# Side-chain swaps in a minibinder against ActR

The starting design is an 82-residue helical minibinder that rests its second and third helices against ActR, an acid tolerance regulatory protein from Pseudomonadota. All structures and outcomes here are computed, so experiments might show something different.

Target sequence: MGHRRHDTYAMTAPERPQHHGNLLLVDDDAVLTRVLARALAARGFAVQSADSAPSCAALLAQGYLPDFAVLDLNLAGTSGLQLIEALKRVNAQCDIVVLTGYASISTAVDAIKLGARQYLAKPVEVEAIVKALLQDQEPDAHAAPEQTLSVPRLEWEHIQRVLADNDGNVSATARALKMHRRTLQRKLAKRPARQ

Starting binder sequence: LSPEQRRLKERVKGQLVEMKAEAQKVEDNIGNFPDIAIAQEVLNALEGYYRRAQRLAAENDFEHAMDEWGQFMWLLMFFLAQ

Modelled complex:
Amino acid sequence: MGHRRHDTYAMTAPERPQHHGNLLLVDDDAVLTRVLARALAARGFAVQSADSAPSCAALLAQGYLPDFAVLDLNLAGTSGLQLIEALKRVNAQCDIVVLTGYASISTAVDAIKLGARQYLAKPVEVEAIVKALLQDQEPDAHAAPEQTLSVPRLEWEHIQRVLADNDGNVSATARALKMHRRTLQRKLAKRPARQ
Amino acid sequence: LSPEQRRLKERVKGQLVEMKAEAQKVEDNIGNFPDIAIAQEVLNALEGYYRRAQRLAAENDFEHAMDEWGQFMWLLMFFLAQ
Repeated sequence: MGHRRHDTYAMTAPERPQHHGNLLLVDDDAVLTRVLARALAARGFAVQSADSAPSCAALLAQGYLPDFAVLDLNLAGTSGLQLIEALKRVNAQCDIVVLTGYASISTAVDAIKLGARQYLAKPVEVEAIVKALLQDQEPDAHAAPEQTLSVPRLEWEHIQRVLADNDGNVSATARALKMHRRTLQRKLAKRPARQ
Repeated sequence: LSPEQRRLKERVKGQLVEMKAEAQKVEDNIGNFPDIAIAQEVLNALEGYYRRAQRLAAENDFEHAMDEWGQFMWLLMFFLAQ
């Protein structure tokens, strides 16, 4: 669940709280950026836009910490790849989705090698973008649809052991557990029954 | 043209027809949208993508023409979903 607190206030969309975290949208197409930013904001992201690699770099230098990023590779190819590296330096757990066209598919493959989570070919529905941003790494460990008390307790204890081994560092713990930091934070917020 | 280039050319030809038809629908209905200024901004962008795709196709740059079609359809998708 992306909800952190109930004090988030939606100014114009009464049924759509913004609970997923900071999303950086990088695209030099002004009309598309405005429309996409609105659609993503309606789906619970705190969207900040940048129209160029320099303006993106300026945001990061000012201390902006995105949890998510959507990057359009039409920003002259290699500039988009450099943005991925910059984002990963600021937040190694930033979930980055790249948007690609037909002519830039090879650049999209390179973006994956640099740490982007996924690429999507335009045109793409906003729901597919949201799914790519929020999808946990392939669930696996038992993939149990039902959660017995013993399973949640064992998971909690394992998480606590790994957290202690990493001196309380949530990002290092998430890496050691092979899960996204968001997923770990959600699990840490939901303390299971003491069984 | 290579066989692959001929395939792309035929695809782009269909895409240009589609783009022209969809931009015309927006233009014909411009007064029916809730915010005419936004609709006009969107229409101008759609026509820009269409003109660039036409030019790229005339230069046999079908890959970049297809990318203009992608931008066109993407903007149209969001605009109509509002």

On binder helix 3, W74, L75 and F78 cover a hydrophobic patch that includes target L32, L36 and V126. Binder D67 and Q71 hydrogen-bond to neighbouring target loops, while helix 2 lies along target D29, V31 and R34. Each design is made from the current lead, initially this sequence, and compared with it.

## The middle of helix 3

Is predicted binding worse or better with L75F?

Result: Far worse. Binder L75 sits against target V31 and L32, and phenylalanine touches the same pair. The contacts alone do not explain the loss, though the rigid ring may fit poorly.

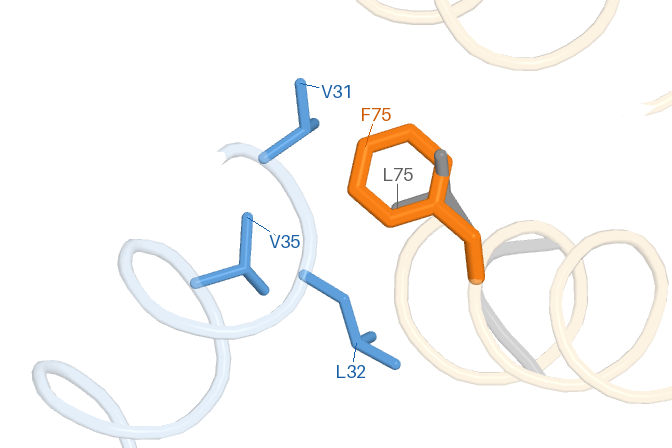
L75F beside target V31, L32 and V35, with the old side chain gray, the new one orange and target residues blue. Throughout, dashed lines are the polar contacts of just the one model drawn; the discussion ignores those that don't recur across predictions.

Would L75Y be expected to make binding worse or better?

Result: Worse. Tyrosine keeps leucine's contact with target V31 but loses L32, and the binder shifts. A large ring with a polar tip probably suits this hydrophobic spot less well.

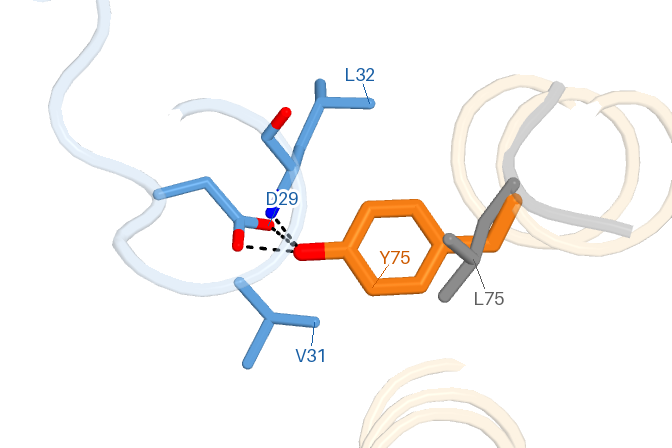
L75Y with target D29, V31 and L32.

Assume D67F and L75V are introduced together. Is binding predicted to drop?

Result: No, it stays about level, and neither swap is kept. Binder D67 hydrogen-bonds to the backbone of target Y102 and A103, whereas phenylalanine only grazes N74 and K122. Valine keeps target L32 but loses V31. The binder shifts and gains contacts near its C-terminus, which may offset these losses.

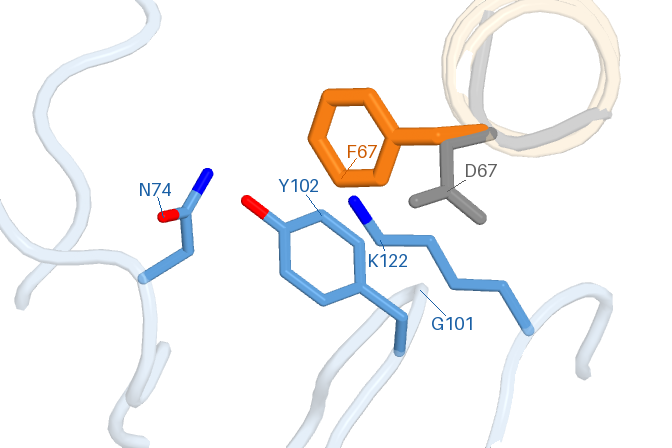
D67F with target N74, G101, Y102 and K122.

## Helix 2 and the start of helix 3

Does I38D reduce predicted affinity?

Result: No, it increases, and this design becomes the current lead. Binder I38 has no stable partner, but aspartate forms a salt bridge with target R34. A second acid near this arginine, alongside binder E41, plausibly explains the gain.

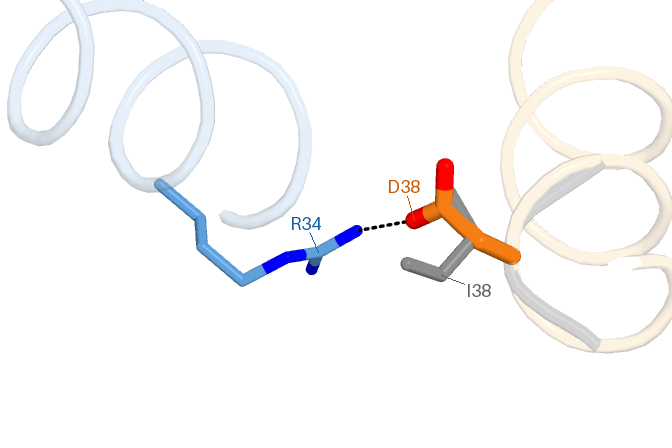
I38D with target R34.

Could E63Y with M77Q be a favourable change for modelled binding?

Result: It is roughly neutral, and is not kept. Tyrosine retains the contact with target Y102 and adds E157 and R161. Glutamine only brushes target V124 and E125, where methionine rests against E125. The pose shifts, and a gain may be cancelling a loss.

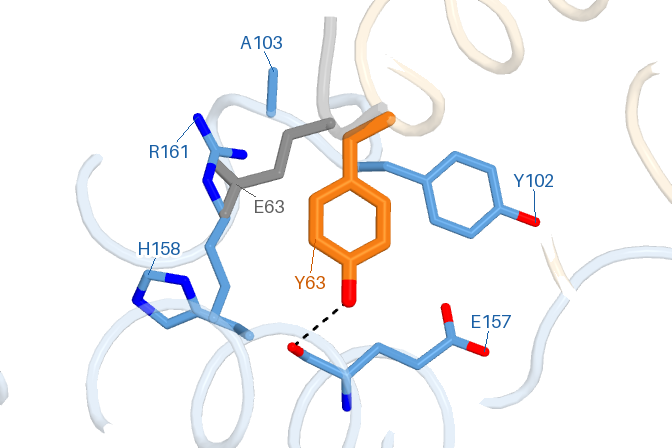
E63Y with target Y102, E157 and R161.

Is computed binding worse or better with Y49R?

Result: Far worse. Binder Y49 both lies against target D29 and hydrogen-bonds to it. Arginine makes a salt bridge there instead, but a flexible charged chain apparently cannot replace the ring and its hydroxyl.

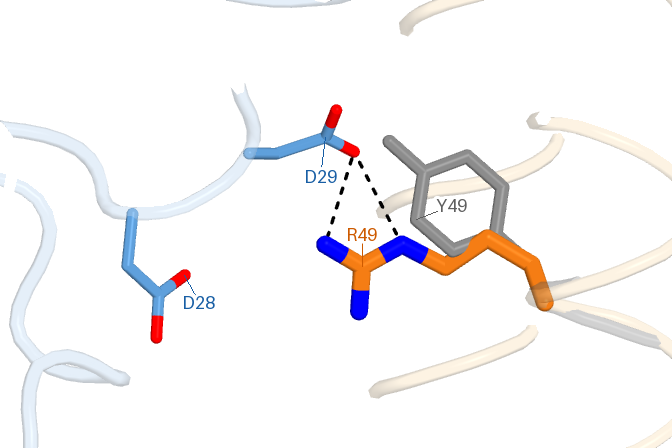
Y49R with target D28 and D29.

## Along the face of helix 3

Would Q71K with L75W make predicted binding worse or better?

Result: Far worse. In the current lead, Q71 hydrogen-bonds to target D29 and K122, and L75 meets V31 and L32. The new design cannot be placed reliably, so its contacts are unknown. Repulsion from target K122 and crowding by tryptophan are both possible causes.

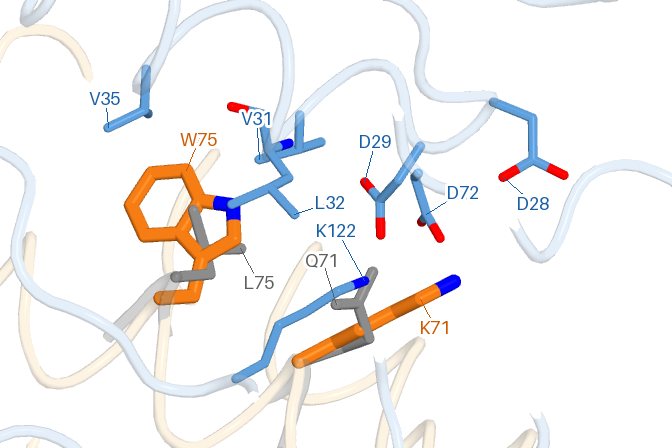
Q71K and L75W with target D29, V31, L32 and K122.

Suppose E63A is introduced. Is binding predicted to drop?

Result: No, it stays about level, and E63 remains. Alanine still touches target Y102 and also meets A103, suggesting that glutamate's charge contributes little here.

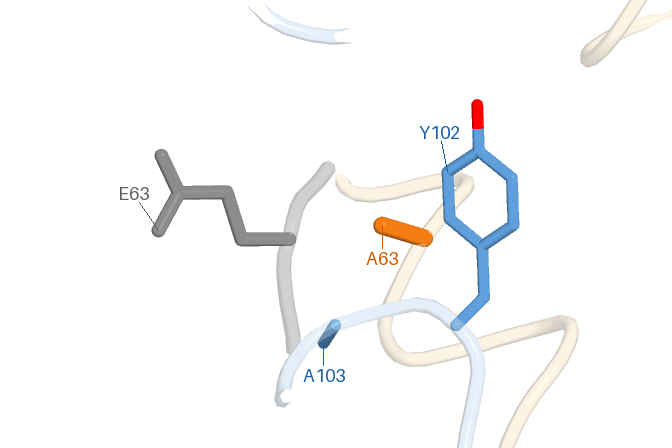
E63A with target Y102 and A103.

Does W74K reduce modelled affinity?

Result: Yes, it decreases. Binder W74 nestles among target L32, L36, L99, K122, P123 and V124. In a shifted pose, lysine forms salt bridges with target D27 and D72, but loses L36, P123 and V124 and approaches the positive K122. Lost packing and repulsion probably outweigh the new charge pairs.

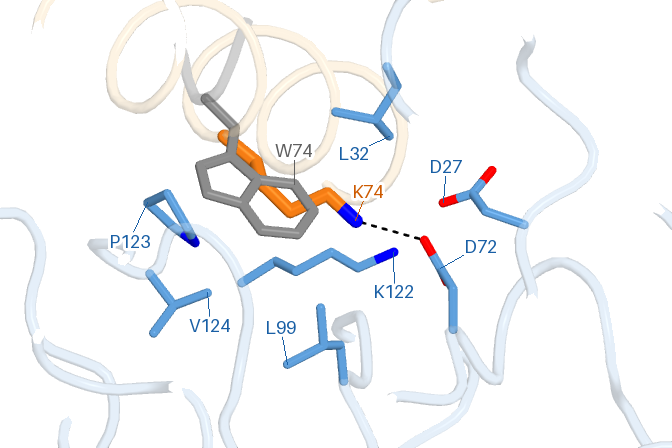
W74K with target D27, L32, D72, L99 and K122.

Is D67Y a favourable swap for predicted binding?

Result: No, it is unfavourable. Tyrosine hydrogen-bonds to target N74 and still touches G101, but gives up aspartate's bonds to the Y102 and A103 backbone. The binder moves, and its H64 leaves target A103. The new bond seems insufficient compensation.

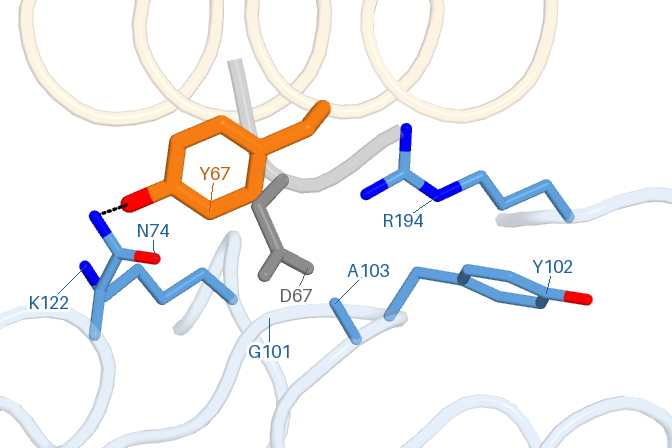
D67Y with target N74, G101, Y102 and A103.

## Helix 1 and its helix 3 neighbours

Is predicted binding worse or better with R11K and L75K?

Result: Far worse. Binder R11 has no lasting contact, and lysine there only skims target R194 and Q195. Binder K75 abandons target V31 and L32 for a salt bridge with D29, while helix 2 loses packing as the pose shifts. Position 75 is the likelier cause, though neither swap is tested alone.

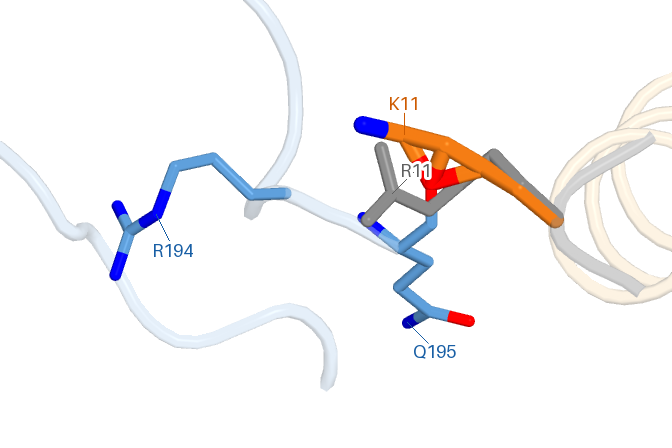
R11K with target R194 and Q195.

Would L8R with R11A be expected to make binding worse or better?

Result: Neither, and the current lead stands. Binder L8 leans on target Y102, whereas arginine lies near the like-charged R161. Alanine at the previously unengaged position 11 just reaches target E157. This edge of the interface appears tolerant.

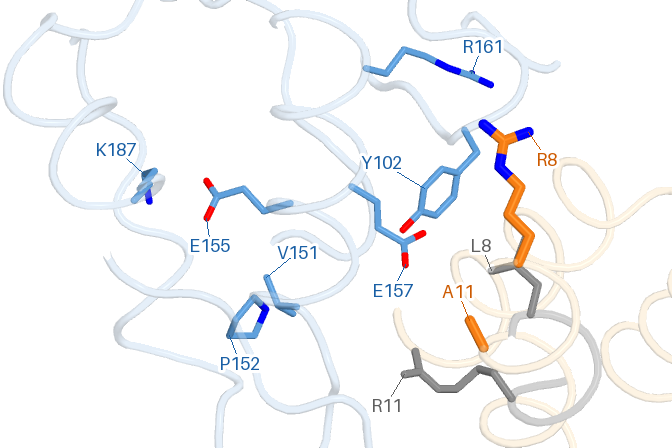
L8R and R11A with target Y102, E157 and R161.

Assume D67A is introduced. Is binding predicted to drop?

Result: Yes, it drops. Alanine holds no steady contact, the bonds to the target Y102 and A103 backbone disappear, and the binder shifts. Those bonds seem valuable, although the level outcome of D67F with L75V suggests that other contacts can sometimes compensate.

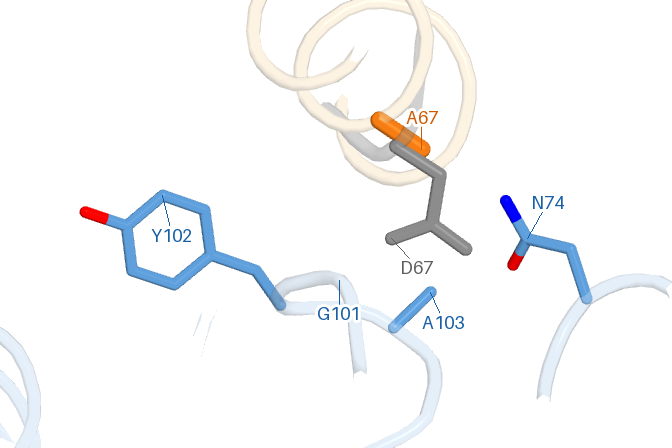
D67A with target G101, Y102 and A103.

Do E4Y and W74F together reduce predicted affinity?

Result: No, it increases, and both swaps join the current lead. Tyrosine keeps binder E4's hydrogen bond to target Y102 and adds packing against E157 and R161. Phenylalanine loses tryptophan's bond to the target V124 backbone, but keeps its packing partners and adds I129. Added packing at either site could account for the gain.

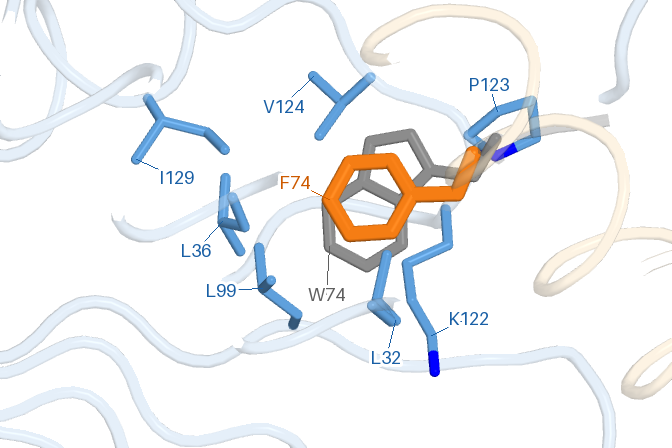
W74F with target L32, L36, L99, V124 and I129.

## The two ends of helix 3

Is F78I a favourable swap for computed binding?

Result: Yes, and it is carried forward. In the current lead, F78 touches target L36, A39, E125 and V126. Isoleucine settles on V35, L36 and V126, while binder Q71 gains a hydrogen bond to target D29, and binder Q82 one to the V35 backbone. The smaller branched chain may let the helix seat better.

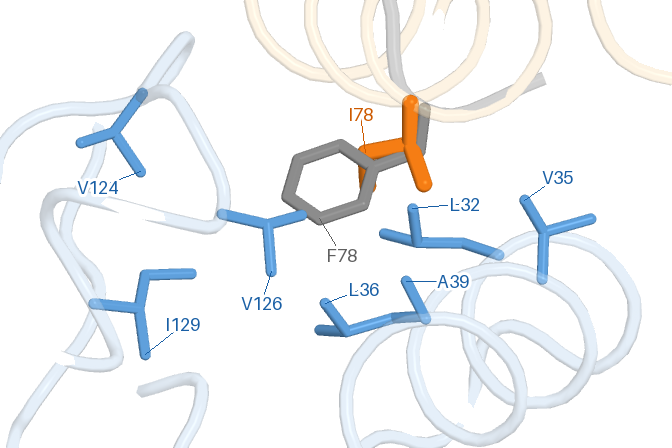
F78I with target V35, L36, A39 and V126.

Is predicted binding worse or better with E63D?

Result: Neither, so E63 stays. The shorter aspartate keeps target Y102 and A103 but no longer reaches R161. As in the other designs that change this position, the side chain seems to matter little.

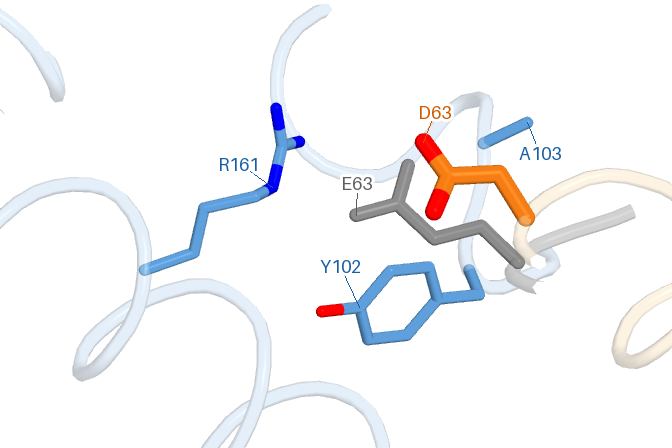
E63D with target Y102, A103 and R161.

## The whole interface

The best design carries E4Y, I38D, W74F and F78I. It is predicted to bind far better than the starting design, with a confidently modelled interface.

Final binder sequence: LSPYQRRLKERVKGQLVEMKAEAQKVEDNIGNFPDIADAQEVLNALEGYYRRAQRLAAENDFEHAMDEWGQFMFLLMIFLAQ

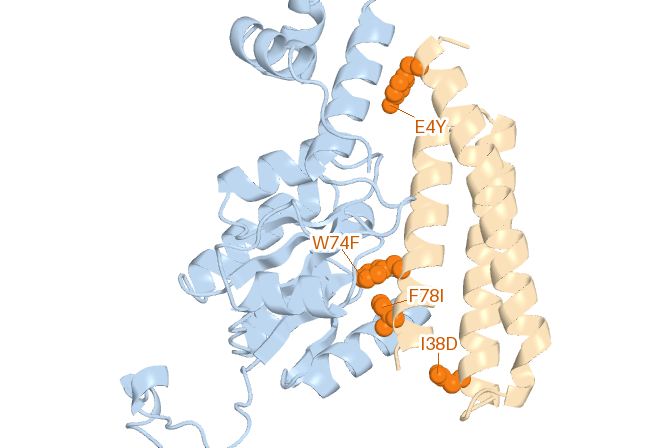
The final complex, with the target pale blue, the binder pale orange and the side chains changed by E4Y, I38D, W74F and F78I as orange spheres.

What does ActR want from a binder?

At the hydrophobic patch around target L32 and L36, the predictions favour nonpolar side chains of suitable size: phenylalanine at binder position 74, leucine at 75 and isoleucine at 78. Support for F74 comes only jointly with binder Y4, which sits by target Y102 and R161.

Around this core, they favour binder Y49 and Q71 hydrogen-bonding to target D29, binder D67 holding the backbone of target Y102 and A103, and an acid at binder position 38 facing target R34 and R38. Binder position 63 tolerates varied side chains.

The predictions argue against aromatic rings at binder position 75, against removing D67's hydrogen bonds without compensation, and against positive charges at 49, 74 and probably 75. In these designs, a new salt bridge is favoured where it adds to the interface, but not where it comes at the cost of existing packing.